Client: How does an antibody grip a site where exposed hydrophobic side chains lie among amides, acids and bare backbone? The target is a STAS/SEC14 domain-containing protein from Maribacter sp.

Target: MSIAIKHKVFKDFLRVEFKGKRTPGEELEEGIAAWKQVADMARNTNLNRIMVVSRVKGRLPAESAFNITQSLDIIGWQVDFIIAGVVPDKIAFTNLSIFETIMQNLGYEGKIFEQEGDAKKWLLSI

Starting Fv: VH: QVQLVQSGAEVKKPGASVKVSCKASGYNTDFHLMHWVRQAPGQRLEWMGWIKLYNGKTKYSQKFQGRVTITRDTSASTAYMELSSLRSEDTAVYYCAGRPLSDISLSSSTYWGQGTLVTVSS VL: DIQMTQSPSTLSASVGDRVTITCRASQSIIKVLAWYQQKPGKAPKLLIYDASKLASGVPSRFSGSGSGTEFTLTISSLQPDDFATYYCQQGLDIPFTFGQGTKVEIK

Co-folded model of the target and the binder:
Amino acid sequence: MSIAIKHKVFKDFLRVEFKGKRTPGEELEEGIAAWKQVADMARNTNLNRIMVVSRVKGRLPAESAFNITQSLDIIGWQVDFIIAGVVPDKIAFTNLSIFETIMQNLGYEGKIFEQEGDAKKWLLSI
Amino acid sequence: QVQLVQSGAEVKKPGASVKVSCKASGYNTDFHLMHWVRQAPGQRLEWMGWIKLYNGKTKYSQKFQGRVTITRDTSASTAYMELSSLRSEDTAVYYCAGRPLSDISLSSSTYWGQGTLVTVSS
Amino acid sequence: DIQMTQSPSTLSASVGDRVTITCRASQSIIKVLAWYQQKPGKAPKLLIYDASKLASGVPSRFSGSGSGTEFTLTISSLQPDDFATYYCQQGLDIPFTFGQGTKVEIK
Repeated sequence: MSIAIKHKVFKDFLRVEFKGKRTPGEELEEGIAAWKQVADMARNTNLNRIMVVSRVKGRLPAESAFNITQSLDIIGWQVDFIIAGVVPDKIAFTNLSIFETIMQNLGYEGKIFEQEGDAKKWLLSI
Repeated sequence: QVQLVQSGAEVKKPGASVKVSCKASGYNTDFHLMHWVRQAPGQRLEWMGWIKLYNGKTKYSQKFQGRVTITRDTSASTAYMELSSLRSEDTAVYYCAGRPLSDISLSSSTYWGQGTLVTVSS
Repeated sequence: DIQMTQSPSTLSASVGDRVTITCRASQSIIKVLAWYQQKPGKAPKLLIYDASKLASGVPSRFSGSGSGTEFTLTISSLQPDDFATYYCQQGLDIPFTFGQGTKVEIK
């Protein structure tokens, strides 16, 4: 796996950080594996508030992002999970807004942010 | 195995309200979202809204905003749709539709209720 | 709202014919497109989801293709059970709009 994951458990939420570089042609498989680890961590810590900070390099193709949102059963994403995504790169942030919409239309609580402080404030307010 | 069973047909006068129920029965009755969709005679299907059965959160089509209320009774695995201020153009078959919890990555609906005819006439 | 336009509105065909129905979205819906079959007096039945994935229990003569704004449902060899009305639906953004339908009739 070319995406490295580190995490920290707080009293009220799980913070996960993705680092590394995507492998061209394997973006879907790497993504599913990474998000499955996040879901496992949330279940194992009994936390449903999750912050994910993405510092991964390399483009995520739109088709791979779409297919990840269609793999939530394999990922093990639970309906009570609340996710705040932190995407500091503005181009990546703009490109991911459609997938925020898809997740919300599937009934999942989630929002993306450019800044970690804004994400934490939102995540803990709801 | 999984069935969505709706309440029976109703006849209403303009200005009244109607409340249609939708109960999940059979094996694996856990649903993530329950959608409400209507179909007027000879017309296309029209999405009205959904309810997230876990917490009761709803989203509505803007067309029905202010007139539609979707609710749930978690103890009975039942969703309800109430449409107020009825007009003759609200005459339609009303369906509930949803996905089992185990199939939550899909944006479409596998299970549909049998439909409830609501007739609005003076 | 994302508008969904089907063509043709009505199609006459014989058993064994290859049938193709087209659905166009007013803006890109990526692949968030479903196809439903509906017979008179019955609820819709899901045939295809995510533009091309066959729903459980649906015969393999049904297939779907497309992405973006243009989508196609194909029945490779029409059977008597396939005379029905077909609807596409986009699931990308609320309201989740349906096409106007395509009625497939016996010629």

Consultant: It has to cover the greasy patches while giving the polar groups partners. All structures and outcomes here are computed predictions and may not reflect real binding. Numbering is sequential along each chain; binder residues carry VH or VL, and unprefixed residues are the target's.

Client: Can VH Tyr54Phe/Ile104Arg/Ser107Gly be regarded as beneficial?

Consultant: Yes, it is predicted to help, and becomes the baseline. VH Arg104 reaches Leu72 and Asp73 and bonds through its backbone to Gln70, where isoleucine had no steady contact. VH Phe54 still meets Val79 and Asp80. The arginine plausibly contributes, though no mutation is isolated.

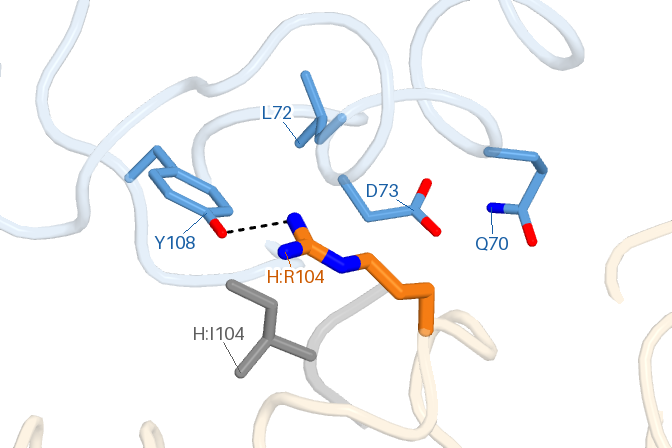
VH Ile104Arg near Gln70, Leu72 and Asp73, with the old side chain gray, the new orange and target residues blue. In every panel, a dashed line is a polar contact in that particular model; only those that persist from model to model count as bonds in the text.

Client: Would you expect VH His32Phe/Pro100Asn/Leu106Ser to destabilise the complex?

Consultant: Yes, severe destabilisation is expected. VH Leu106 covers Phe66, Ile102, Asn105 and the target's own Leu106; serine only grazes the last, probably leaving hydrophobic surface bare. VH Phe32 also forfeits histidine's hydrogen bonds to the target backbone.

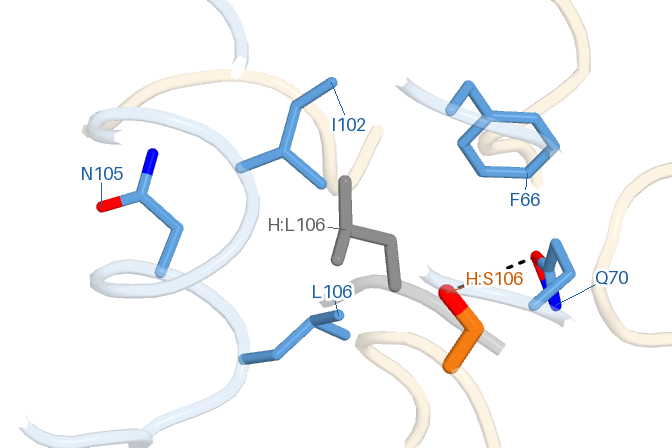
VH Leu106Ser with target Phe66, Ile102 and Leu106.

Client: Would VH Leu33Tyr with VL Leu92Ile/Asp93Pro be a stronger or weaker candidate?

Consultant: Much weaker, by prediction. VL Ile92 keeps the backbone bond to Asn105 but loses Ile98 and Ile102, perhaps because it branches too early. VL Pro93 scarcely reaches Thr101, and VH Tyr33 loses Gly107.

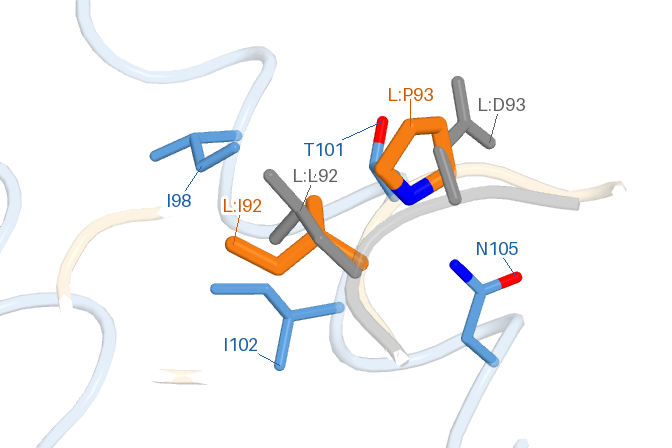
VL Leu92Ile/Asp93Pro beside Ile98, Thr101, Ile102 and Asn105.

Client: Is VL Val32Gly tolerated without loss of affinity?

Consultant: Yes, predicted affinity even improves, and this becomes the baseline. Glycine gives up most contact with Phe66, while VH Trp50 and VH Lys59 gain hydrogen bonds to Asn105. Removing bulk may let the antibody settle better.

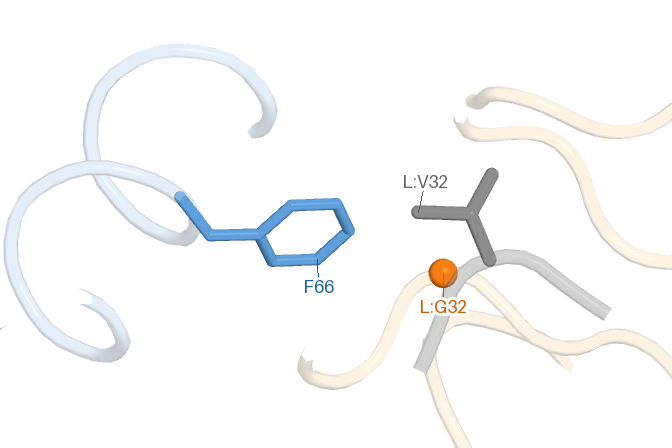
VL Val32Gly beside Phe66.

Client: Should I expect VH Arg104Trp/Gly107Thr with VL Leu92Trp to leave binding intact, or change it?

Consultant: Expect a large change for the worse. VH Trp104 lies against Leu72 and Asp73 but cannot replace arginine's salt bridge to Asp73. VL Trp92 adds contact with Ile98, which apparently does not compensate.

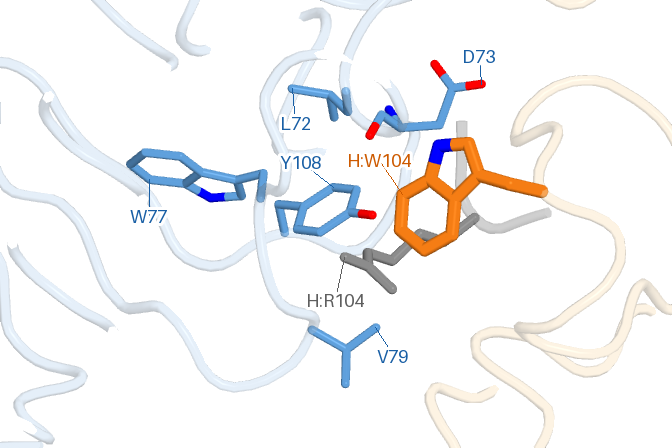
VH Arg104Trp near Leu72, Asp73 and Tyr108.

Client: What happens to affinity with VH Leu33Val/Arg99Val and VL Phe96Leu?

Consultant: Computed affinity falls sharply. All three side chains shrink: VH Val33 hardly reaches target Leu106, and VL Leu96 leaves Asn105, which also loses its bonds to VH Trp50 and VH Lys59. This region seems underfilled.

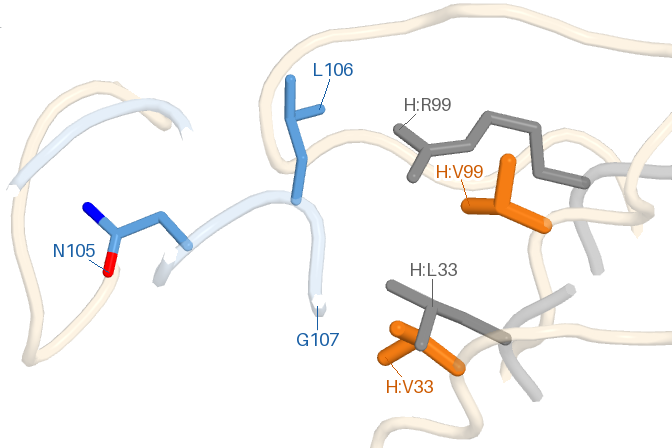
VH Leu33Val/Arg99Val with target Asn105, Leu106 and Gly107.

Client: Can VH Ser102Thr with VL Asp93Thr be regarded as beneficial?

Consultant: No, it is predicted to be detrimental. VL Thr93 drops aspartate's hydrogen bond to Asn105, as VH Lys59 drops its own, and VH Thr102 loses a faint touch on Asp73. Poorer pairing of Asn105 may explain it.

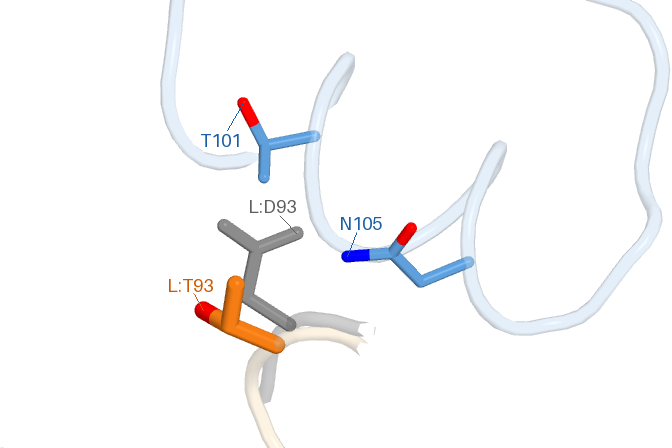
VL Asp93Thr beside Thr101 and Asn105.

Client: Would you expect VH His32Phe/Ser105Gly to destabilise the complex?

Consultant: No, the modelled complex is stabilised, giving a new baseline. VH Phe32 loses histidine's contacts, but VH Phe31 picks up Val79 and Asp80, and VH Lys52 forms a salt bridge with Glu109. The benefit looks indirect, and suggests VH His32Phe alone does not explain the earlier loss.

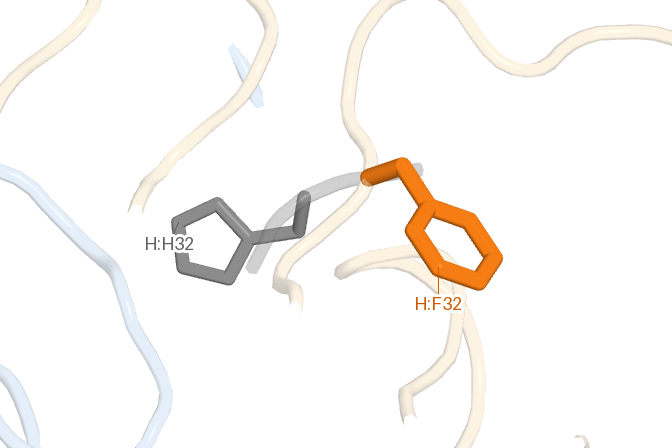
VH His32Phe, with no target residue close enough to draw.

Client: Would VH Leu101Ile with VL Lys31Gly be stronger or weaker?

Consultant: Stronger, the prediction suggests, so both carry forward. VH Ile101 keeps Val79 and Gly107, trading a backbone bond to Tyr108 for packing. VL Gly31 surrenders the Glu63 salt bridge and most Phe66 contact, while VL Lys53 gains a bond to Gln70. These exchanges do not clearly explain the gain.

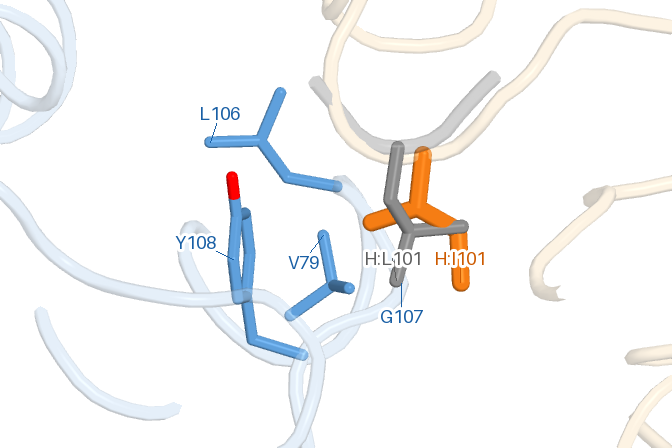
VH Leu101Ile with Val79, Gly107 and Tyr108.

Client: Is VH Leu106Asp with VL Gly31Leu tolerated?

Consultant: No, much predicted affinity is lost. VH Asp106 abandons Phe66, Ile102 and Asn105, and the pose shifts. A carboxylate probably suits this largely hydrophobic patch poorly, whatever VL Leu31 adds against Glu63 and Phe66.

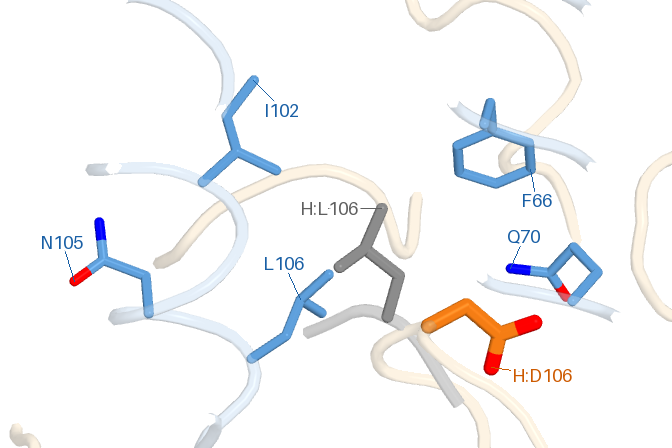
VH Leu106Asp with target Phe66, Ile102 and Leu106.

Client: Should I expect VL Ile30Met/Leu92Met to leave binding intact, or change it?

Consultant: Expect it roughly intact; the baseline stays. VL Met30 keeps Ala62 and Phe66 and adds Ile98, while VL Met92 swaps Ile98 for Phe66 and retains Ile102. Flexible hydrophobic chains seem to cover the same ground.

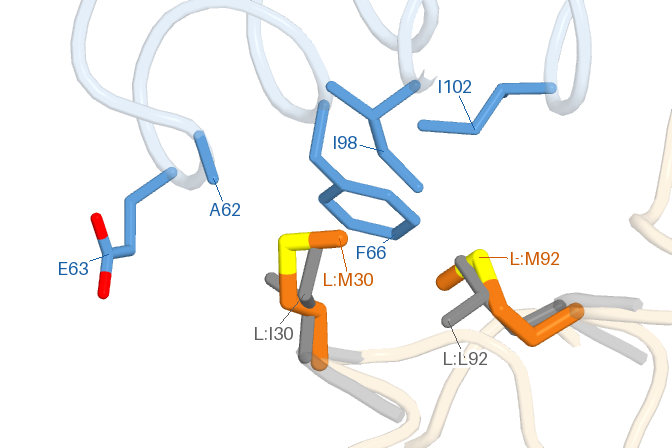
VL Ile30Met/Leu92Met near Ala62, Phe66, Ile98 and Ile102.

Client: What happens to affinity with VH Arg99Leu/Ile101Phe?

Consultant: Predicted affinity falls. VH Leu99 cannot make arginine's hydrogen bond to the backbone of target Leu106. VH Phe101 leaves Gly107 and Tyr108 for Trp77 and Gln78, and the antibody repositions. Either mutation could be responsible.

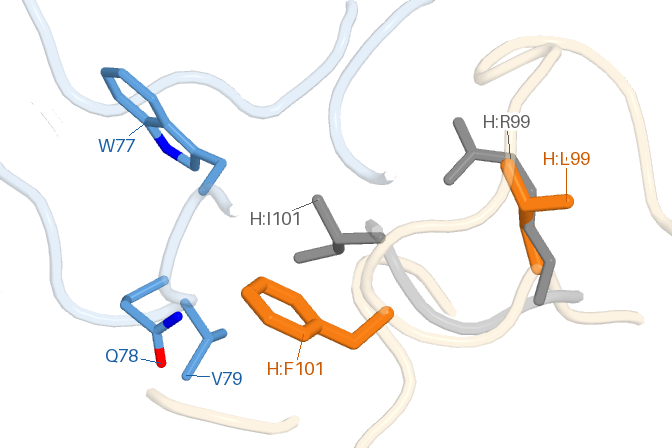
VH Arg99Leu/Ile101Phe with Trp77, Gln78 and Val79.

Client: Can VH Arg99Ile with VL Gly32Val be regarded as beneficial?

Consultant: No, this mutant is predicted to be highly detrimental. The bond to target Leu106 disappears again. VL Val32 regains Phe66 but undoes an earlier improvement, so both mutations may cost something.

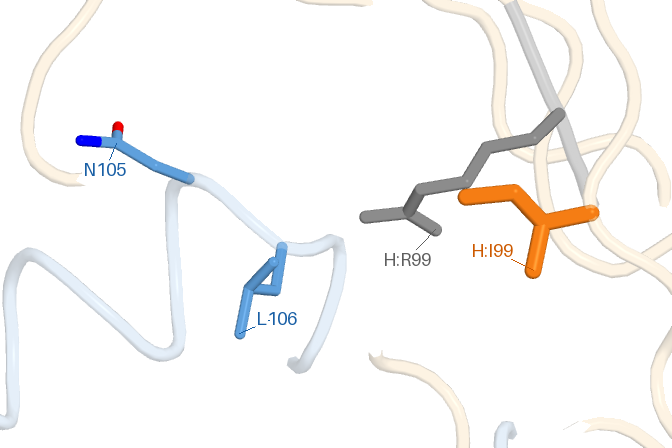
VH Arg99Ile near target Asn105 and Leu106.

Client: Would you expect VH Lys59Arg/Ser102Asp with VL Leu92Gln to destabilise the complex?

Consultant: Yes, greatly, according to the prediction. VH Arg59 still bonds to Gln104 and Asn105, but polar VL Gln92 loses Ile98. VH Asp102 also brings negative charge near Asp73, possibly causing repulsion.

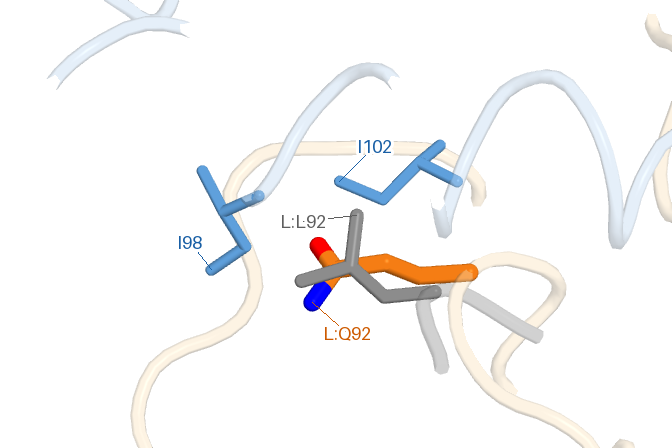
VL Leu92Gln beside Ile98 and Ile102.

Client: Would the VH Arg99Ile/Leu106Thr mutant be stronger or weaker?

Consultant: Weaker, as modelled. Neither new residue holds a steady contact, so the bond to target Leu106 and the leucine's cover over Phe66 and Ile102 vanish together. The pose moves too.

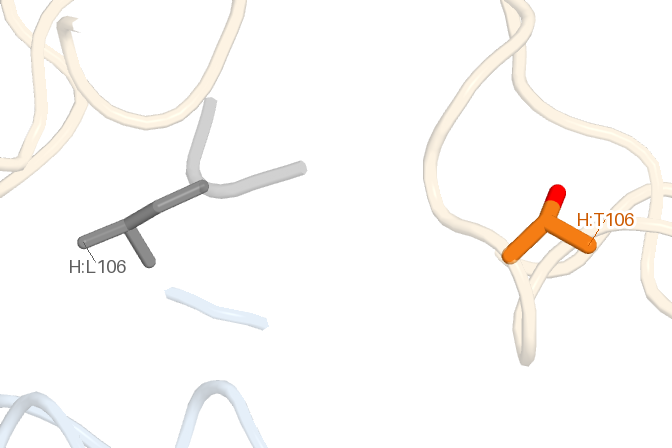
VH Leu106Thr, with no target residue near enough to show.

Client: Is VH Lys57Val with VL Asp93Asn tolerated?

Consultant: Yes, with predicted affinity about unchanged, so the baseline stays. VH Val57 loses Ile126 and the Glu109 salt bridge, and VL Asn93 only brushes Thr101. That bridge may be dispensable because VH Lys52 also pairs with Glu109.

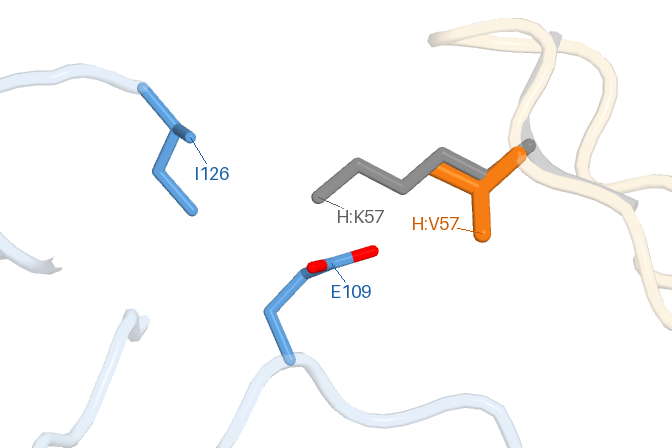
VH Lys57Val beside Glu109 and Ile126.

Client: Which design is best overall?

Consultant: The one carrying VH His32Phe/Tyr54Phe/Leu101Ile/Ile104Arg/Ser105Gly/Ser107Gly and VL Lys31Gly/Val32Gly. It is predicted to be far better than the start, with a confidently modelled interface.

Its sequence: VH: QVQLVQSGAEVKKPGASVKVSCKASGYNTDFFLMHWVRQAPGQRLEWMGWIKLFNGKTKYSQKFQGRVTITRDTSASTAYMELSSLRSEDTAVYYCAGRPISDRGLGSSTYWGQGTLVTVSS VL: DIQMTQSPSTLSASVGDRVTITCRASQSIIGGLAWYQQKPGKAPKLLIYDASKLASGVPSRFSGSGSGTEFTLTISSLQPDDFATYYCQQGLDIPFTFGQGTKVEIK

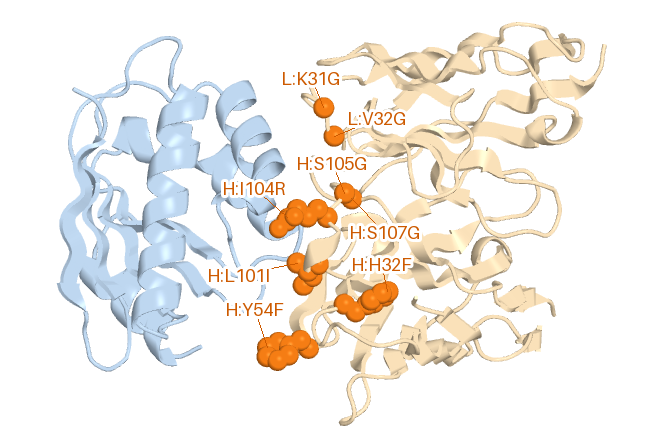
The final complex, target pale blue and binder pale orange, with side chains that differ from the start as orange spheres.

Client: What does this target want from a binder?

Consultant: The predictions favor hydrophobic cover over Phe66, Ile98 and Ile102: leucine at VH 106, with leucine or methionine at VL 92. They favor VH Ile101 against Val79 and Tyr108, and glycine at VL 32, perhaps also VL 31.

Around that, they favor polar partners: VH Arg99 for the backbone of target Leu106, VH Arg104 for Asp73, VH Lys52 for Glu109 and VH Lys59 for Asn105. They disfavor small polar residues at VH 106, hydrophobic replacements for either arginine, and isoleucine or glutamine at VL 92. Only VL Val32Gly is tested alone, so the other preferences are inferred from contacts and combined mutations.